# Fitting a helical minibinder to a bacterial transcriptional regulator

The site on this bacterial transcriptional regulator posed a mixed chemical problem. Its helices and strands presented aliphatic and aromatic side chains, while the adjoining loops offered hydroxyls and backbone polar groups. Covering such a surface means balancing the benefit of burying carbon against the cost of stripping water from polar atoms.

Target sequence: MYETSIFTKLLRNYLSDEEYCGLQTYLLQKPDAGDLIKGSGGVRKVRWASAGTGKSGGLRVIYYWKKSDHEIWMLTLYSKSERASIPGHTLKQIAEAIKNG

Starting binder, 94 residues: SKYTKFQRFIILMLIVLLILIKLRKPLKKKDYKKAKKIIKKQLKKFKKELKEDLGFSEKDFKKILEILDNPEAFSKGIAIAKSSLEKDFGVDFN

Here is the predicted structure of the unmutated complex.
Amino acid sequence: MYETSIFTKLLRNYLSDEEYCGLQTYLLQKPDAGDLIKGSGGVRKVRWASAGTGKSGGLRVIYYWKKSDHEIWMLTLYSKSERASIPGHTLKQIAEAIKNG
Amino acid sequence: SKYTKFQRFIILMLIVLLILIKLRKPLKKKDYKKAKKIIKKQLKKFKKELKEDLGFSEKDFKKILEILDNPEAFSKGIAIAKSSLEKDFGVDFN
């Protein structure tokens, strides 16, 4: 499983280490659990519970599953309340770069 | 801008990530001319988004291009990119 230090820093705002281990275990067991993002070239979004947000819904974790190499690439995350609209064309370029590299 | 400060940060980090991923092959081959070409191409490709959505100015683009055309600054940037690829993605640059 691949992640950037930026993803790890973002994650700490939402999940404890124990909660993140649960997310990692879940995705390693079910890498296709996340919904495919339309127009992204295979990038997925999985909803995950976040503790202690009070006003926000769950967490959205954006990842790419490179099936051929059995790799999971953790790309980014945001809460439902942040209403992030991530450009599908940027995600598609990332997915293509991961796939071809 | 339609995006919050947080969303703009996320989008910028995704563009940087894309560039790093695309640099894996040319950097393993020590093809630094191709690496520079890829960076310039991605900056041009995302220029509208960087200006309109992320608040980049023409001055910001000029500064980036000056860094790419400065051999010492470019070499330092490549070393940072290699370190990031090694640390975060386990790329081996033997």

All structures and binding outcomes here were computed, and none was measured in an experiment. Each step altered the working design, the best up to that point, and was compared with it.

## 1. p.Phe6Leu + p.Leu14Ala

The binder with p.Phe6Leu + p.Leu14Ala was a weaker predicted hit than the starting design. In binder helix 1, Phe6 had rested against target Leu10 and Glu82, and Leu14 against Thr76, Ile86 and Ile94. The variant could not be placed reliably. Both swaps removed hydrophobic bulk, a plausible cause, but their effects were inseparable.

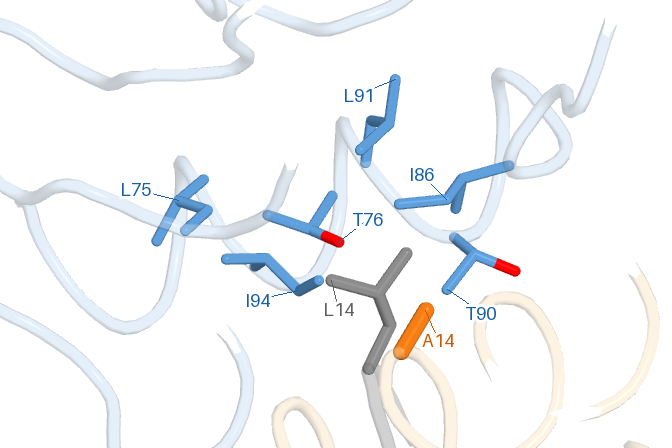
The p.Leu14Ala swap, old side chain gray and new orange, with target residues including Thr76, Ile86 and Ile94 in blue. Each close-up shows one of several predicted models, with close polar atoms joined by dashes; the discussion ignores those that don't recur across predictions.

## 2. p.Phe9Val + p.Ile10Tyr

For p.Phe9Val + p.Ile10Tyr, the predicted outcome was a loss of affinity. On helix 1, Phe9 had touched target Ile6, and Ile10 had met target Leu10 and Thr76. No dependable pose emerged afterward. Tyrosine may have crowded the interface, or valine may have covered too little.

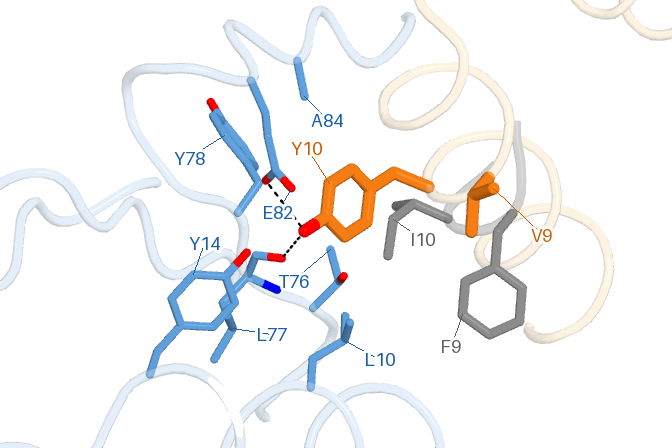
The p.Phe9Val + p.Ile10Tyr swaps with target Leu10, Tyr14, Thr76 and Tyr78.

## 3. p.Ile11Arg

Here p.Ile11Arg was examined, and predicted binding was greatly enhanced. Ile11, on helix 1, had touched only target Pro87. Arginine kept that contact and hydrogen-bonded to target Ser85, including its backbone. Binder Leu14 also gained target Pro87 and Leu91, while binder Ile10 lost its contacts.

Arginine probably suited this loop because its aliphatic stem could lie against proline while its guanidinium donated hydrogen bonds. The swap entered the working design.

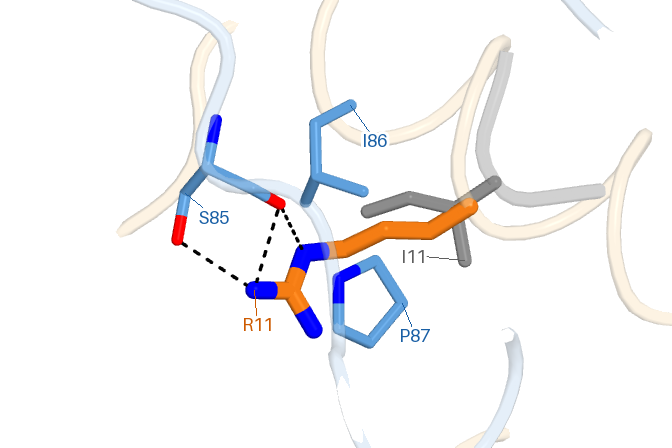
The p.Ile11Arg swap beside target Ser85, Ile86 and Pro87.

## 4. p.Gln7Glu + p.Met13Asn

The p.Gln7Glu + p.Met13Asn variant was expected to bind more strongly than the working design. In helix 1, Gln7 had hydrogen-bonded to the backbone of target Arg83 and touched Ser85. Glu7 instead lay against Ala84 and bonded to the backbone and side chain of Ser85. Asn13 retained methionine's contact with target Ile6.

A carboxylate is a good acceptor for backbone amides and hydroxyls, which may have helped, though neither swap was tested alone. Both were carried forward.

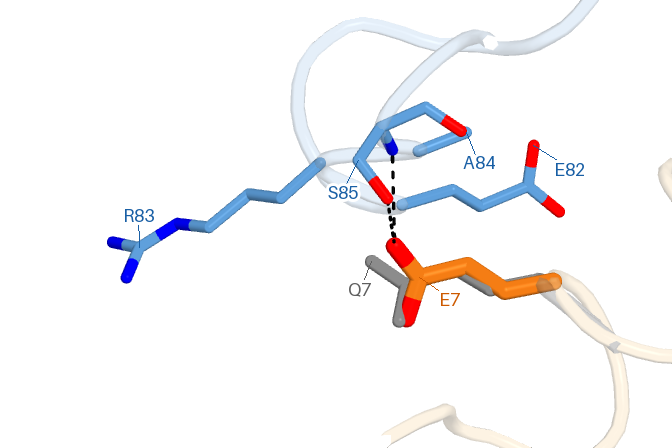
The p.Gln7Glu swap alongside target Glu82, Arg83, Ala84 and Ser85.

## 5. p.Phe6Ile + p.Leu18Phe

The binder with p.Phe6Ile + p.Leu18Phe was a far weaker predicted hit than the working design. Binder Phe6 had sat among target Leu10, Tyr78, Glu82 and Ala84, and Leu18, farther along helix 1, against Gln93 and Ile94. The variant's placement was uncertain. Either removing one ring or introducing the other could have spoiled the fit.

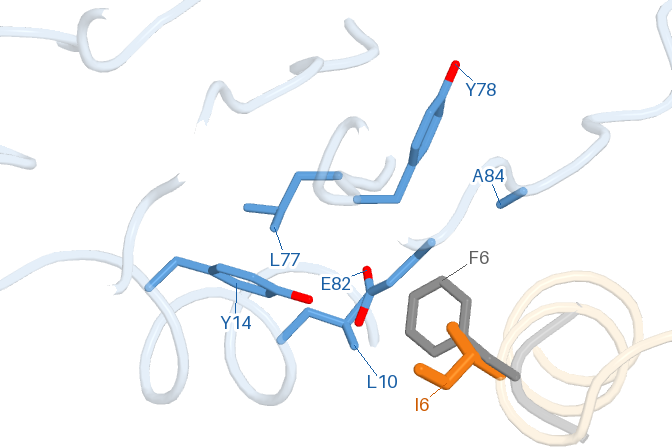
The p.Phe6Ile swap among target Leu10, Tyr78, Glu82 and Ala84.

## 6. p.Arg24Ser

For p.Arg24Ser, the prediction was a large loss of affinity. Arg24, late in helix 1, had hydrogen-bonded to the backbone of target Ala97 and touched Gly101. With serine, no reliable binding mode remained. Its short side chain probably could not span the distance to that backbone.

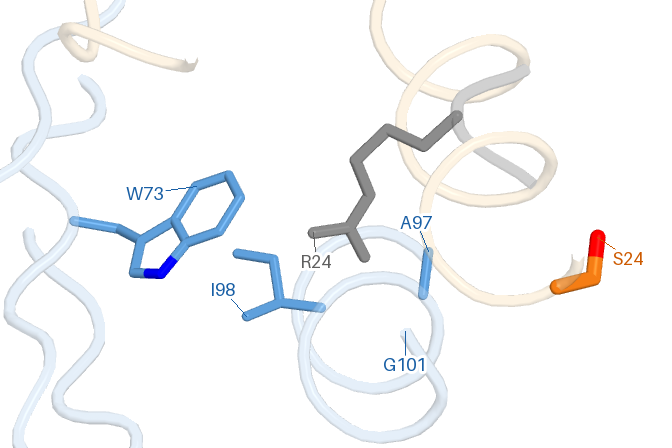
The p.Arg24Ser variant laid onto the earlier design's pose, with target Trp73, Ala97, Ile98 and Gly101.

## 7. p.Phe9Asp + p.Lys25Ser

Here p.Phe9Asp + p.Lys25Ser was examined, and modelled binding was essentially unaffected. On helix 1, Phe9 had touched target Ile6, while Lys25 had bonded to the Asn100 backbone and touched Gly101. Neither replacement held a lasting contact, although binder Phe46 gained target Thr90. The lost interactions seemed dispensable, but the swaps were not kept.

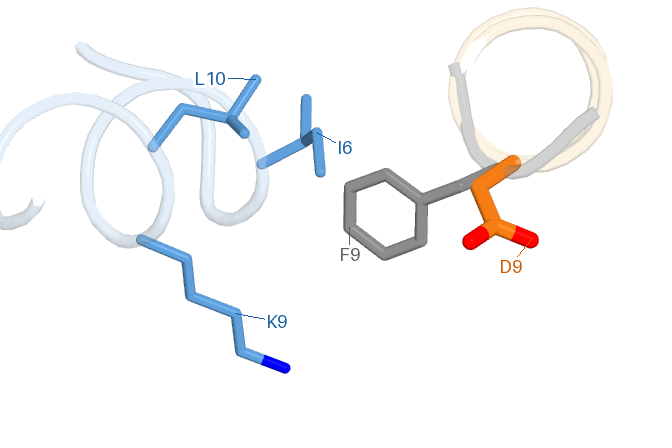
The p.Phe9Asp swap near target Ile6, Lys9 and Leu10.

## 8. p.Asn13Ala

For the p.Asn13Ala variant, expected binding was on par with the working design's. Alanine still reached target Ile6 from helix 1, though binder Phe9 no longer did. The amide apparently added little in this setting. Asn13 stayed in place.

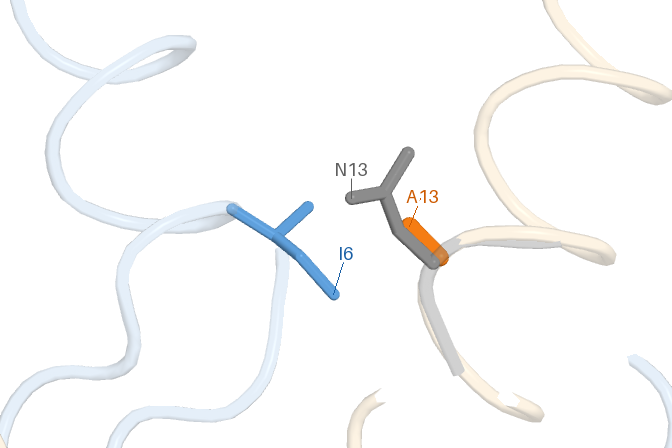
The p.Asn13Ala swap beside target Ile6.

## 9. p.Ile21Leu + p.Asp53Lys

The binder with p.Ile21Leu + p.Asp53Lys was predicted to be a hit comparable to the working design. Leu21 in helix 1 met target Trp73, Ala97 and Ile98 just as isoleucine had, suggesting that this hydrophobic patch accepted either isomer. Position 53 in helix 2 had no persistent target partner with either charge. Binder Ile10 regained target Thr76, but neither swap was retained.

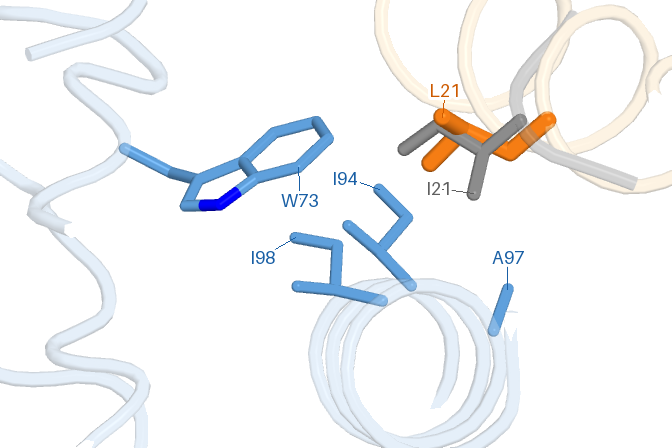
The p.Ile21Leu swap with target Trp73, Ile94, Ala97 and Ile98.

## 10. p.Leu18Tyr + p.Glu49Tyr

For p.Leu18Tyr + p.Glu49Tyr, the predicted outcome was a steep loss of affinity. Binder Leu18 had lain against target Gln93 and Ile94, whereas Glu49 in helix 2 had only grazed Thr90. The new complex was too uncertain to interpret. As in step 5, a ring at position 18 accompanied a large loss, suggesting limited room, though a second swap confounded each comparison.

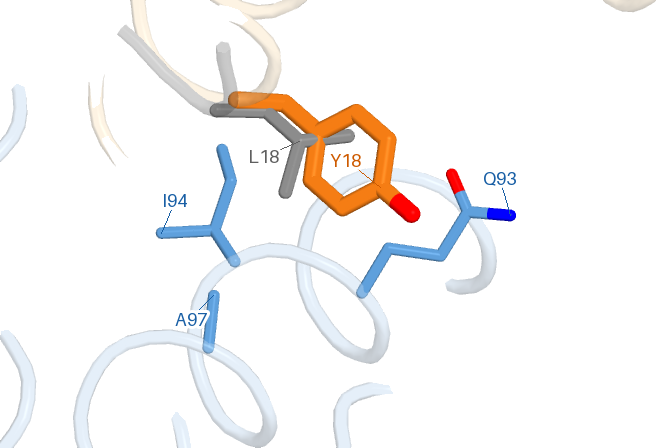
The p.Leu18Tyr swap with target Gln93, Ile94 and Ala97.

## 11. p.Arg11Gln + p.Asp88Asn

Here p.Arg11Gln + p.Asp88Asn was examined, and predicted binding was diminished. Gln11 kept target Pro87 but lacked arginine's hydrogen bonds to Ser85. Binder Glu7 also lost a bond to Ser85, and Leu14 lost target Pro87 and Leu91. In helix 4, Asp88 had touched target Thr4 and bonded to the Ser5 backbone; Asn88 bonded to the Glu3 backbone and to Ser5.

The thinner network around Ser85 offered a plausible explanation, without excluding an effect from position 88.

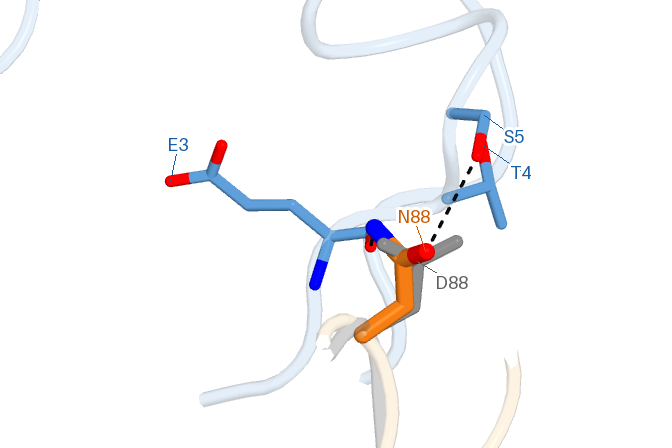
The p.Asp88Asn swap beside target Glu3, Thr4 and Ser5.

## 12. p.Phe89Pro

The p.Phe89Pro variant was expected to bind more weakly than the working design. Phe89 in helix 4 had spanned target Tyr2, Thr4 and Trp73, whereas proline reached only Tyr2. Lost aromatic packing was a likely cost, and proline, lacking a backbone amide hydrogen, may also have disturbed the helix.

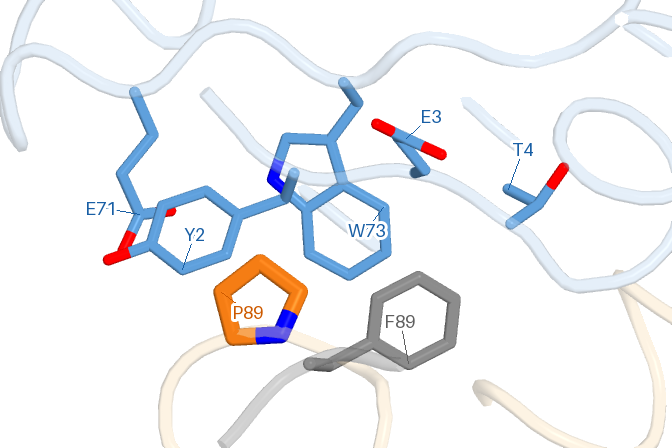
The p.Phe89Pro swap with target Tyr2, Thr4 and Trp73.

## 13. p.Asn13Leu

The binder with p.Asn13Leu was a weaker predicted hit than the working design. Leucine touched target Ile6, as asparagine had. A turn along helix 1, Leu17 exchanged target Thr4 for Leu75, and binder Phe46 gained target Thr90. These contacts did not clearly explain the loss, although alanine's tolerance here hinted that leucine's bulk was unhelpful.

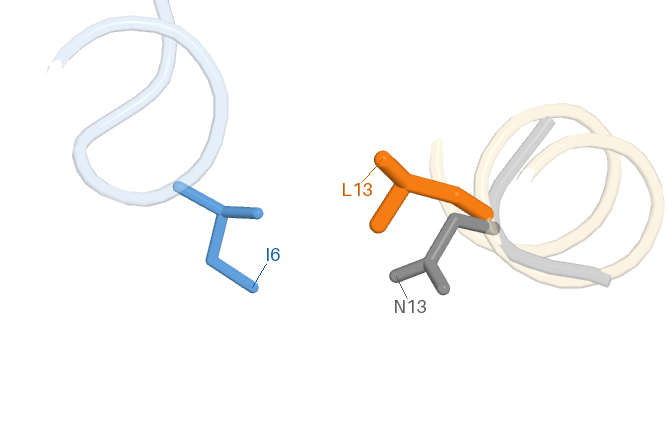
The p.Asn13Leu swap next to target Ile6.

## 14. p.Phe89Tyr

For p.Phe89Tyr, the computed outcome was a loss of affinity. From helix 4, tyrosine met the same target residues as phenylalanine, Tyr2, Thr4 and Trp73, so the contacts gave no explanation. Perhaps the added hydroxyl lost water without finding a hydrogen-bond partner.

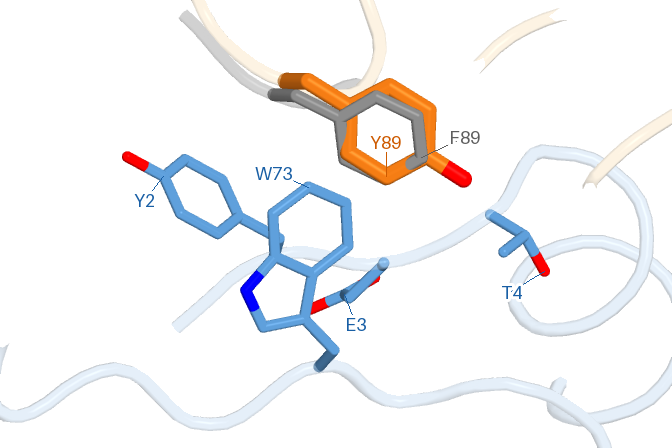
The p.Phe89Tyr swap among target Tyr2, Glu3, Thr4 and Trp73.

## 15. p.Leu17Asp + p.Asp88His

Here p.Leu17Asp + p.Asp88His was examined, and predicted binding was enhanced. Leu17 in helix 1 had touched target Thr4 and Ile94. Asp17 lay against Thr4 and Ser5, hydrogen-bonding to Ser5 and to the backbone of Ser5 and Ile6. In helix 4, His88 gave up aspartate's bond to the Ser5 backbone, bonded to target Thr8 and the Glu3 backbone, and touched Thr4, Ser5 and Thr8.

Elsewhere, binder Asn13 gained a bond to target Lys9, binder Ile10 regained target Leu10, and binder Leu14 traded target Leu91 for Ile6. Aspartate often caps the free backbone amides at the start of a helix and may have done so for the target here. The credit belonged to the pair, and both swaps joined the working design.

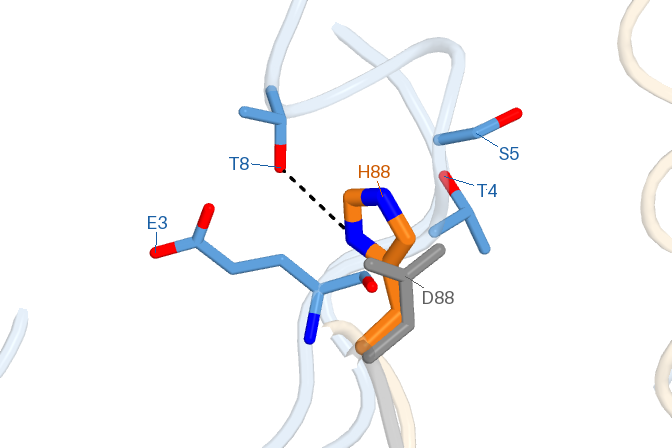
The p.Asp88His swap with target Glu3, Thr4, Ser5 and Thr8.

## 16. p.Leu14Thr

For the p.Leu14Thr variant, expected binding was far weaker than the working design's. From the middle of helix 1, Leu14 had engaged target Ile6, Thr76, Pro87 and Ile94. Threonine merely brushed Ile86, Thr90 and Ile94. In binder helix 2, Phe46 lost target Gln93, and Glu49 lost a hydrogen bond to target His89. A shorter, polar side chain probably left this largely hydrophobic hollow underfilled.

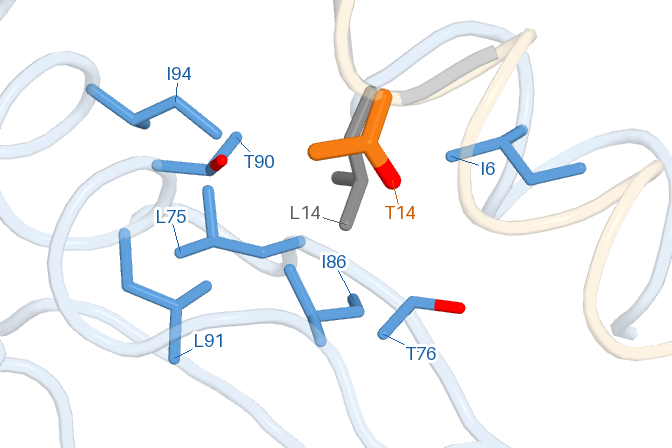
The p.Leu14Thr swap amid target Ile6, Thr76, Ile86, Thr90 and Ile94.

## 17. p.Lys45Thr

The binder with p.Lys45Thr was modelled as a hit comparable to the working design. Lys45 in helix 2 had rested against target Gln93 and hydrogen-bonded to it, while threonine scarcely reached it. Binder Leu14 also lost target Ile6 and Thr76. The lysine's bond may have been worth little in competition with water. The swap was not kept.

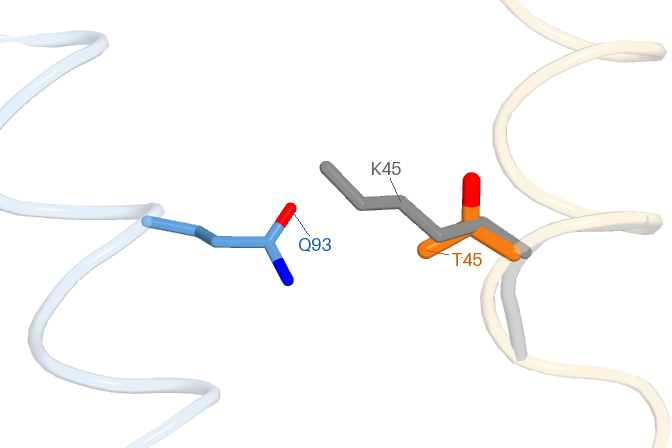
The p.Lys45Thr swap opposite target Gln93.

## 18. p.Phe6Leu

For p.Phe6Leu, the prediction was no appreciable change in affinity. Binder Phe6 had contacted target Leu10, Tyr78, Glu82 and Ala84, and leucine kept only Glu82. Nearby on helix 1, Phe9 picked up target Leu10, perhaps compensating, while Leu14 lost target Thr76. This tolerance pointed to p.Leu14Ala as the likelier cause in step 1, although the backgrounds differed. Phe6 was retained.

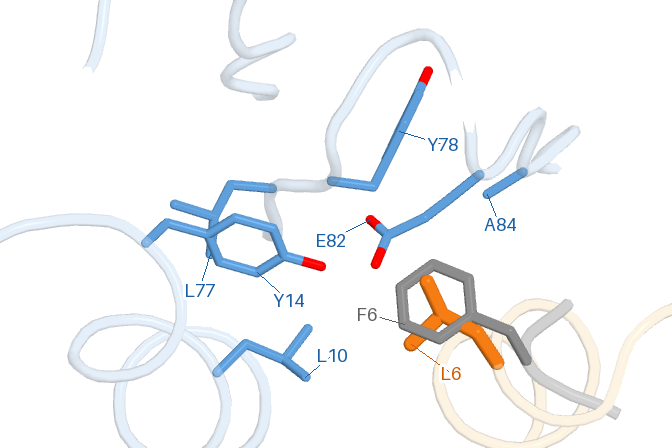
The p.Phe6Leu swap with target Leu10, Tyr78, Glu82 and Ala84.

## What the predictions favored

The best design came from step 15 and ranked far above the start in predicted binding. It carried p.Gln7Glu + p.Ile11Arg + p.Met13Asn + p.Leu17Asp + p.Asp88His.

Final sequence: SKYTKFERFIRLNLIVDLILIKLRKPLKKKDYKKAKKIIKKQLKKFKKELKEDLGFSEKDFKKILEILDNPEAFSKGIAIAKSSLEKHFGVDFN

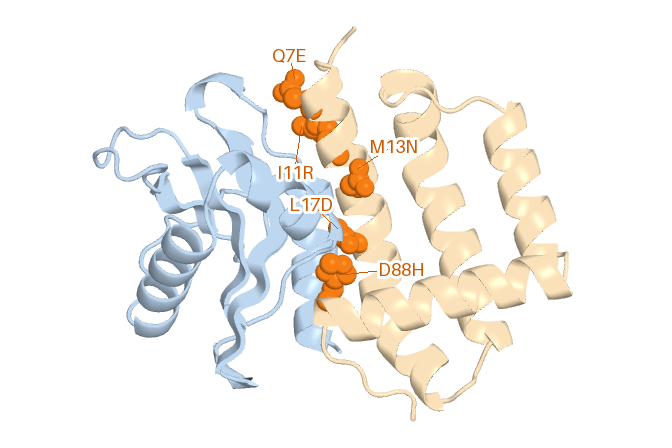
The whole final complex, target pale blue and binder pale orange, with side chains that differ from the start as orange spheres.

The predictions favored a hydrophobic stripe along binder helix 1: leucine at 14 and 18, facing the region around target Ile94, and isoleucine or leucine at 21. From helix 4, phenylalanine at 89 was preferred against target Tyr2 and Trp73.

Around that stripe, they favored polar side chains able to reach the target's backbone. Single swaps supported binder Arg11 at target Ser85 and binder Arg24 at target Ala97. Glu7 with Asn13, and Asp17 with His88, were supported only as pairs. Binder positions 9, 25, 45 and 53 appeared more permissive, while 6 accepted leucine and 13 accepted alanine.

The predictions disfavored a small or polar residue at binder position 14, serine at 24, leucine at 13, and proline or tyrosine at 89. On the less certain evidence of paired swaps, they also argued against tyrosine at 10, glutamine at 11 and aromatic rings at 18.